Designing a minibinder against a fimbrial protein

A loop tyrosine stood out at one end of the binding site, beside an isoleucine-rich strand of the target, a fimbrial protein from Enterobacteriaceae. None of the binders described here was made or assayed; their structures and binding effects were all computed.

Target sequence: MRITVFLLTFLSFLSDLWAVDIPINITGTIIIPPCQINNSNPVDVDFGNIRVSELDTKEHIKVVSFPVYCPYHQGEAYVKMTGQSMTGKDNVLATNIDGLGIELYQGGEGTGNHLILGSGSSGYGYEVINALSEKNVERTTFTFTAKIYKAEGVTINSGEFSASALINIVYL

Starting binder, 74 residues: SENIYLEIDLARKEIYRVLPDGRRRRLDVDYENELESFENGRPRYATVRFRLRGRWFRALLDIRERRILEAREI

Predicted structure:
Amino acid sequence: MRITVFLLTFLSFLSDLWAVDIPINITGTIIIPPCQINNSNPVDVDFGNIRVSELDTKEHIKVVSFPVYCPYHQGEAYVKMTGQSMTGKDNVLATNIDGLGIELYQGGEGTGNHLILGSGSSGYGYEVINALSEKNVERTTFTFTAKIYKAEGVTINSGEFSASALINIVYL
Amino acid sequence: SENIYLEIDLARKEIYRVLPDGRRRRLDVDYENELESFENGRPRYATVRFRLRGRWFRALLDIRERRILEAREI
């Protein structure tokens, strides 16, 4: 009699075991593609010929615009522009000529919003303030202003100057 | 237990199972890819629903860390 009750109770436990689903552990990653920059073409900026004597007397400014395609466009837009900054200047891209840089601003001429170089605290650069013609859309235009910068107290040697940077735009 | 690894494409609204050999198989997604919360004005979490082997699951996503925090059968 005790054995029969134990067997019935044990069969009840076996039924519970048979009803147990096999656990499924689901892990994974999320793909958020960055924006496509200028149809995957380089963005070239040419200041032409600049006289060294005119570095202090004239402004040398280029407003640069290019299309962006953002398959994912929810949240906040970030721009990461990676390049060597001039010491103490977070929005001035260093050139190959000592004391000569390229000062970068978001949007068109006269805006005053810095285009800050680097990854920022987010790792994705800095928030887009006014550099996009329209936010949270699949296709728009990115605009920035590039201005020749001359450090005070530095003699600028004549010659060809160049600088380069990588640009990435992503929504988070 | 069975371990299943997914890749979730938020732009295409697609979910793929990544097999041990690296191949990817697309899952059925019952469209619900919504931002659940924000931190400092930025989206942080989202949910998606998908079907895996005839069973429906909801996954909580960490958009900042780009990973699945949990998934539950519904």
């Amino acid at each position: 009699m005790r054995i029969t009750v134990f067997l019935l109770t044990f069969l009840s436990f076996l039924s519970d075991l048979w009803a147990v689903d096999i656990p499924i552990n689901i892990t994974g990653t999320i793909i958020i593609p960055p924006c496509q920059i200028n149809n995957s073409n380089p963005v070239d900026v040419d200041f032409g010929n600049i006289r060294v004597s005119e570095l202090d007397t004239k402004e040398h400014i280029k407003v640069v615009s290019f299309p962006v395609y953002c398959p994912y466009h929810q949240g906040e837009a970030y721009v990461k522009m990676t390049g060597q900054s001039m010491t103490g200047k977070d929005n001035v891209l260093a050139t190959n000529i000592d004391g000569l840089g390229i000062e970068l601003y978001q949007g068109g001429e006269g805006t005053g919003n810095h285009l800050i170089l680097g990854s920022g605290s987010s790792g994705y650069g800095y928030e887009v303030i006014n550099a996009l013609s329209e936010k949270n859309v699949e296709r728009t235009t990115f605009t920035f202003t590039a201005k020749i910068y001359k450090a005070e107290g530095v003699t600028i040697n004549s010659g060809e100057f160049s600088a380069s940077a990588l640009i990435n735009i992503v929504y988070l | 237990s069975e371990n299943i690894y997914l890749e979730i494409d938020l732009a295409r609204k697609e979910i793929y199972r990544v097999l041990p050999d690296g191949r990817r198989r697309r899952l059925d997604v019952d469209y619900e890819n919504e931002l659940e919360s924000f931190e400092n004005g930025r989206p942080r979490y989202a949910t998606v629903r998908f079907r895996l082997r005839g069973r429906w699951f909801r996954a909580l996503l960490d958009i900042r860390e780009r990973r699945i925090l949990e998934a539950r059968e519904i």

That tyrosine was the target's Tyr72. The binder's first strand paired with the target backbone from Pro23 to Ile31, while binder side chains covered the target's Ile24, Ile26, Ile30 and Ile32. Each design was compared with the parent sequence, meaning the best binder up to that point. Substitutions always refer to the binder.

The first design, Glu2Ile with Arg42Leu and Arg66Tyr, was flagged for a large predicted loss of affinity. No reliable complex emerged. In the parent, Arg42 had hydrogen-bonded to the target's Tyr78 and Arg66 to its Tyr124, while Glu2 paired through its backbone. Losing the long, polar arginines may have mattered, but the effects could not be separated.

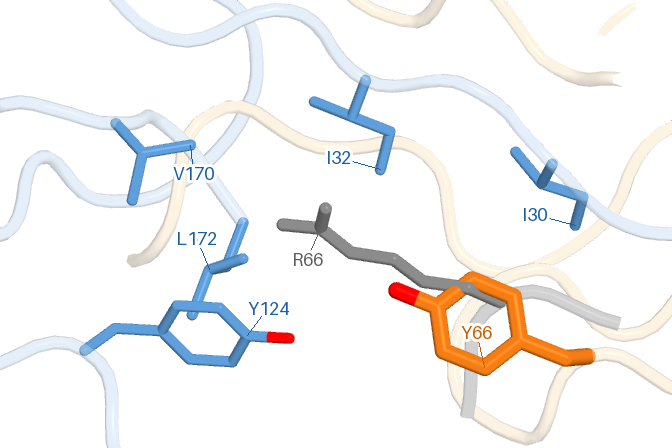
Arg66Tyr overlaid on the parent's pose near target Ile30, Ile32 and Tyr124, with the old side chain gray, the new one orange and target residues blue. In every panel, a dashed line is a polar contact in that particular model; the text counts only contacts that most of the models share.

The Ile4Val, Phe50Val and Leu61Glu form was predicted to grip the target far less tightly. Its placement was uncertain. The original side chains had covered the target's Ile24, Ile26 and Ile30, respectively, so smaller valines and a charged glutamate plausibly left that greasy surface poorly matched.

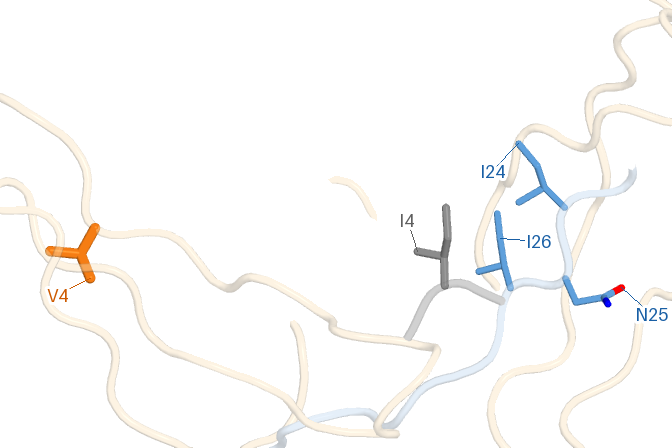
Ile4Val overlaid on the parent's pose beside target Ile24, Asn25 and Ile26.

Under Ile4Leu, Tyr5Glu and Leu52Phe, predicted affinity hardly moved. Leu4 kept the strand pairing and reached the target's Ile26 as well as Ile24, and Phe52 settled against Ile24. However, Glu5 gave up the tyrosine's packing on target Thr27 and Gly28, and binder residues 66 and 68 lost backbone bonds. Gains and losses may have cancelled, and the parent was kept.

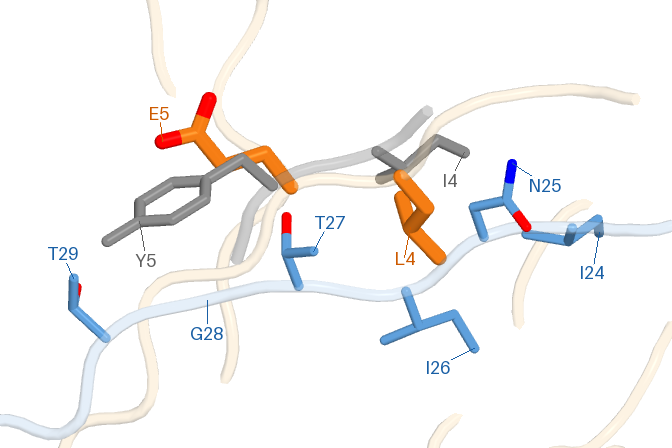
Ile4Leu and Tyr5Glu beside the target strand from Ile24 to Thr29.

Leu6Tyr, Leu10Val and Arg64His left the modelled hold much looser than the parent's. No trustworthy pose was found. Leu6 had rested on the target's Ile26 in the middle of the paired strand, where a phenol ring might not fit. Valine also shortened residue 10, which had reached target Ile30, Ile32 and Tyr72; Arg64 had only grazed the target.

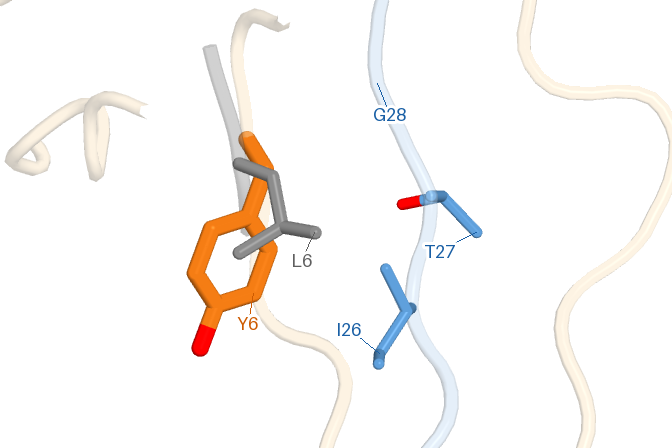
Leu6Tyr near target Ile26, Thr27 and Gly28.

Glu2Gln, Leu6Tyr and Leu10Arg together drew a flag for a steep predicted drop in affinity. Again the binder had no dependable placement. Glutamine could in principle have preserved Glu2's backbone bonds, so suspicion fell more on the repeated Tyr6 and on the charge brought into Leu10's nonpolar surroundings.

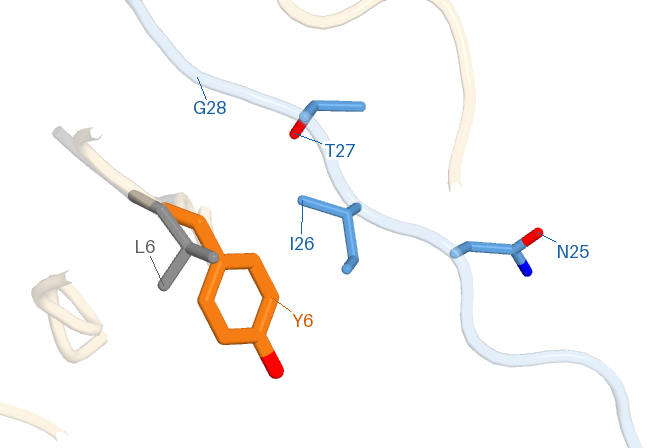
Leu6Tyr alongside target Asn25 through Gly28.

The binder carrying Leu6Met, Leu10Phe and Ile63Leu was expected to grip about as tightly as the parent, which stayed in place. Met6 retained both the backbone bonds and the packing on target Ile26, suggesting that a flexible, nonpolar chain suited this position. Phe10 kept contact with the target's Tyr72 but left Ile30 and Ile32, while Leu63 took up packing on Ile30.

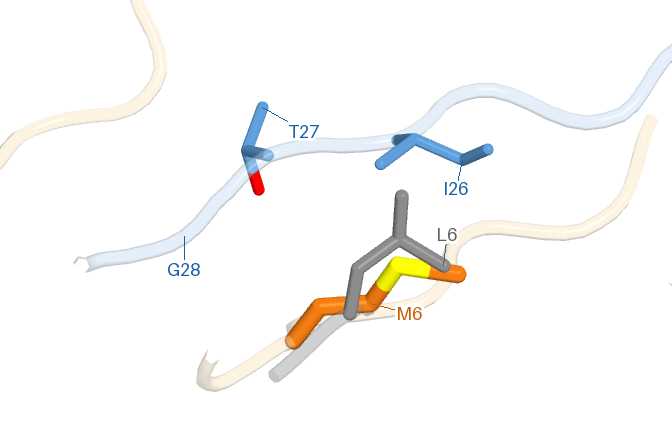
Leu6Met next to target Ile26, Thr27 and Gly28.

With Leu6Tyr, Arg24Asp and Arg66Tyr, computed affinity fell sharply. The complex could not be modelled with confidence. The binder's Arg24 had merely brushed target Ile31, making the tyrosines likelier causes. Both had appeared in earlier losses, though never alone.

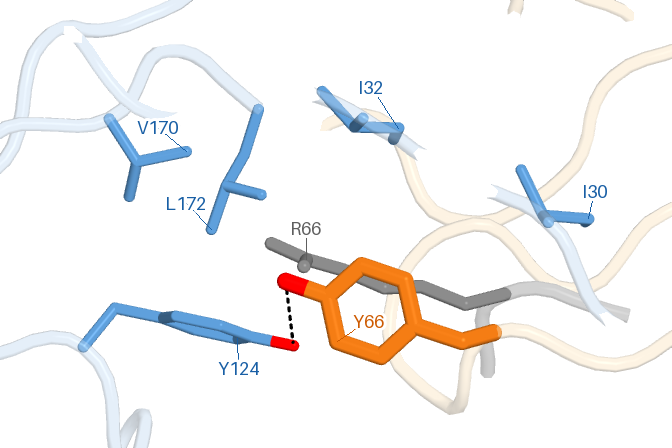
Arg66Tyr near target Ile30, Ile32, Tyr124, Val170 and Leu172.

Asp9Tyr, Ala11Leu and Glu65Ala tightened the predicted hold, and this design became the parent sequence. Tyr9 lay against the target's Ile31, which aspartate had scarcely reached. Leu11 met the same target residues as alanine had, Pro33, Pro71 and Tyr72, presumably covering their rings more fully. Residue 65 made no lasting contact in either form. Added nonpolar surface was a reasonable explanation, although no single substitution could be credited.

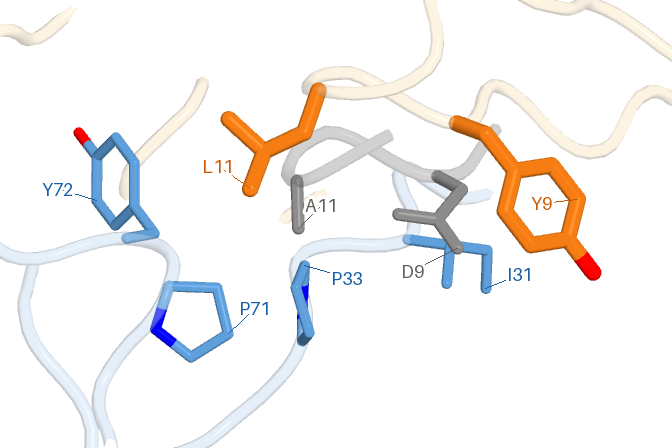
Ala11Leu and Asp9Tyr with target Ile31, Pro33, Pro71 and Tyr72.

For Ser1Leu, Tyr9Trp and Arg66Tyr, the prediction flagged a large affinity loss. No convincing pose remained. Ser1 had touched target Pro23, Tyr9 had covered Ile31, and Arg66 had paired with Ile30 while bonding to the backbone of Tyr171. Every design containing Tyr66 had lost its pose, hinting that a rigid ring could not replace arginine's flexible chain.

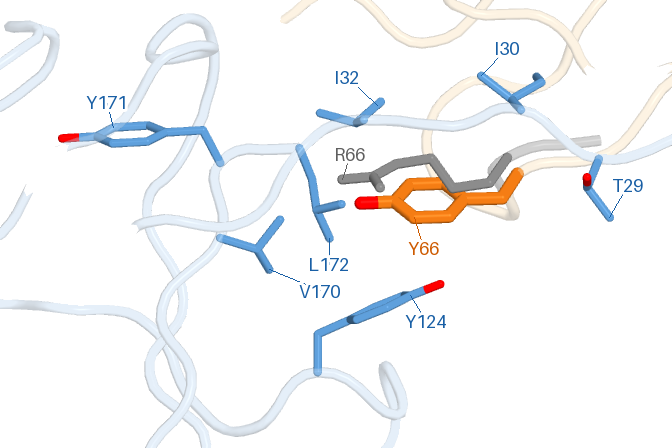
Arg66Tyr among target Thr29, Ile30, Ile32, Tyr124 and Val170 through Leu172.

The Arg17Glu, Tyr31Gly and Pro43Arg form was predicted to grip more tightly and was carried forward. None of the new residues touched the target steadily, and residue 43 lost proline's contact with target Gln74. Elsewhere, the binder's Glu7 packed against Ile31, its Leu52 reached Ile26, and its Arg44 bonded to the backbone of Leu172. The benefit was therefore probably indirect.

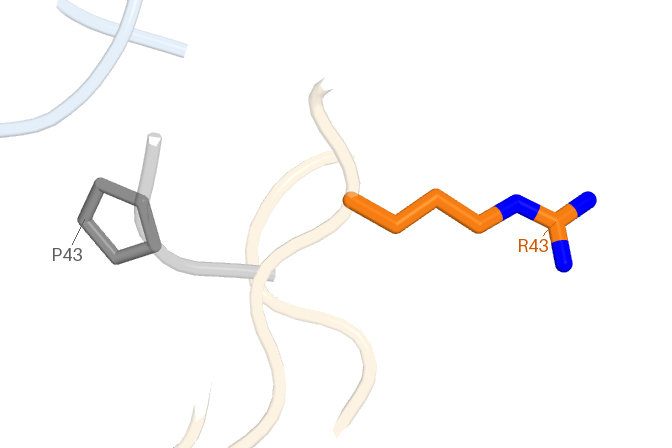
Pro43Arg with the old binder overlaid on the new pose and no target residue close enough to draw.

Under Glu2Asp, Leu6Lys and Leu61Val, modelled affinity dropped a long way. The binder's position became uncertain. Lysine placed a charge where leucine had covered target Ile26, and valine shortened the side chain facing Ile30. Either could have weakened the nonpolar contact, whereas Glu2 had bonded through its backbone.

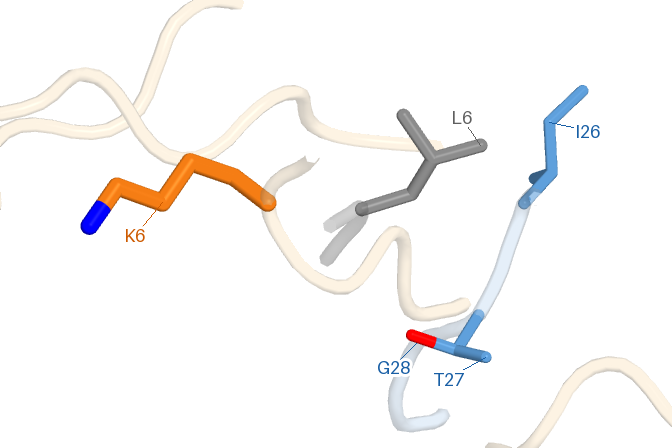
Lys6 from Leu6Lys overlaid on the parent's pose near target Ile26, Thr27 and Gly28.

Asp62Gln, Arg64Leu and Ile68Gln loosened the computed hold greatly. In this parent, Arg64 had formed a salt bridge with target Glu76, hydrogen-bonded to Tyr78 and packed on Leu172; leucine did none of these. Gln68 abandoned isoleucine's packing on target Thr27 and Gly28, while residue 62 remained peripheral. Both lost sets of contacts probably contributed.

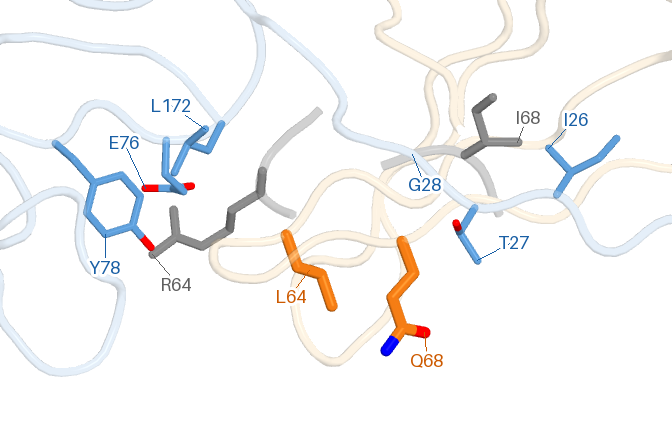
Arg64Leu and Ile68Gln with target Ile26 through Gly28, Glu76, Tyr78 and Leu172.

Ser1Gly, Tyr9Asp and Ile63Leu were flagged for a heavy predicted loss of affinity. Gly1 almost let go of target Pro23, and Asp9 only skimmed Ile31, consistent with the tyrosine having been useful. Leu63, tolerated in an earlier design, made only glancing contacts, as isoleucine had. The binder's Arg44 and Arg64 also lost polar interactions.

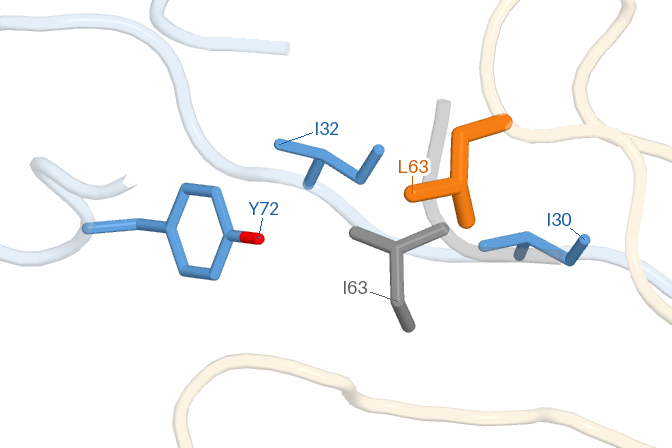
Ile63Leu near target Ile30, Ile32 and Tyr72.

The Pro20Glu, Glu32Phe and Asn40Glu form was predicted to grip far more tightly and became the parent sequence. None of these positions contacted the target steadily, before or after. The binder's Glu34 gained packing and a hydrogen bond with target Tyr72. Its Arg64 exchanged Glu76 and Tyr78 for the backbone of Leu172, which Arg44 released, so the salt bridge appeared dispensable. These shifts did not clearly explain so large a gain.

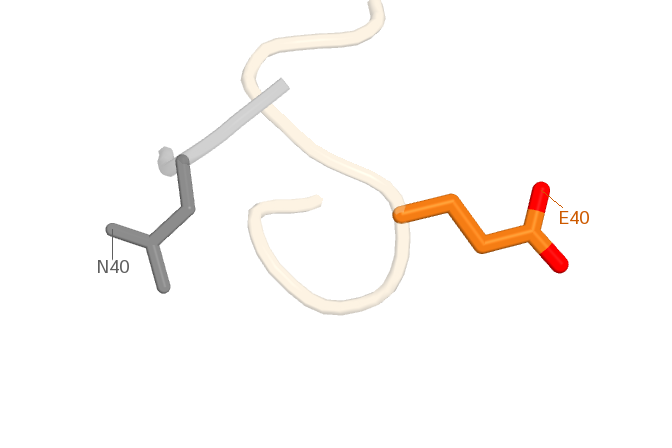
Asn40Glu with the old binder overlaid on the new pose and no target residue within drawing range.

Under Leu10Trp, Leu52Gly and Arg66Asn, expected affinity moved far downward. Trp10 kept leucine's contacts and added a hydrogen bond to target Tyr72, though the binder's Glu34 stopped packing there. Asn66 still engaged target Thr29 and Ile30, but without arginine's backbone-to-backbone pairing. Gly52 lost contact with Ile26, and removing a side chain from a strand may also have destabilized the binder.

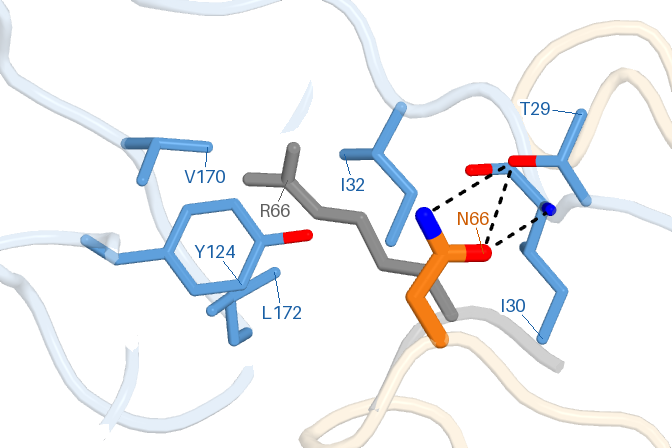
Arg66Asn near target Thr29, Ile30, Ile32, Tyr124, Val170 and Leu172.

The best design overall was the one that introduced Pro20Glu, Glu32Phe and Asn40Glu. It also inherited Asp9Tyr, Ala11Leu, Glu65Ala, Arg17Glu, Tyr31Gly and Pro43Arg. Its interface was modelled confidently, and it was predicted to bind far better than the starting binder.

Final sequence: SENIYLEIYLLRKEIYEVLEDGRRRRLDVDGFNELESFEEGRRRYATVRFRLRGRWFRALLDIRARRILEAREI

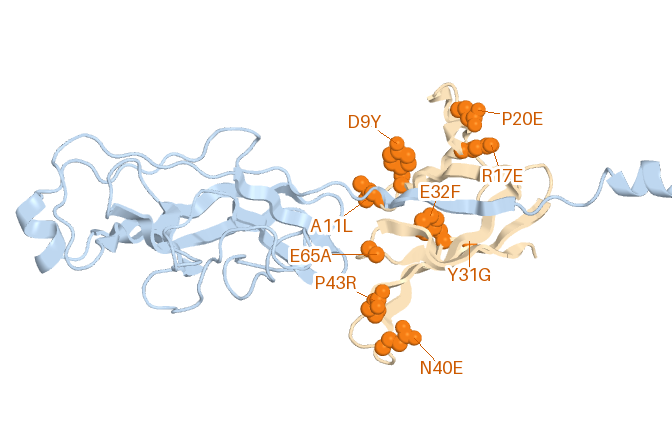
The final complex, with the target pale blue, the binder pale orange and side chains that differ from the start as orange spheres.

The predictions favored a binder that paired with the target backbone through residues 2, 4, 6, 8 and 10, with Arg66 pairing at target Ile30. Nonpolar side chains carried much of the interface: binder Ile4 on Ile24; Leu6, Phe50, Leu52 and Phe57 on Ile26; Ile8 and Leu61 on Ile30; and Ile68 on Thr27 and Gly28. Near the target's Tyr72, they favored binder Tyr9 over Ile31 and leucines at 10 and 11, with Glu34, Arg44 and Arg64 supplying hydrogen bonds to Tyr72 and the backbone around it and at Leu172. They disfavored designs with tyrosine or lysine at 6, tyrosine or asparagine at 66, or smaller or polar replacements in the nonpolar cover, although each such substitution came with others.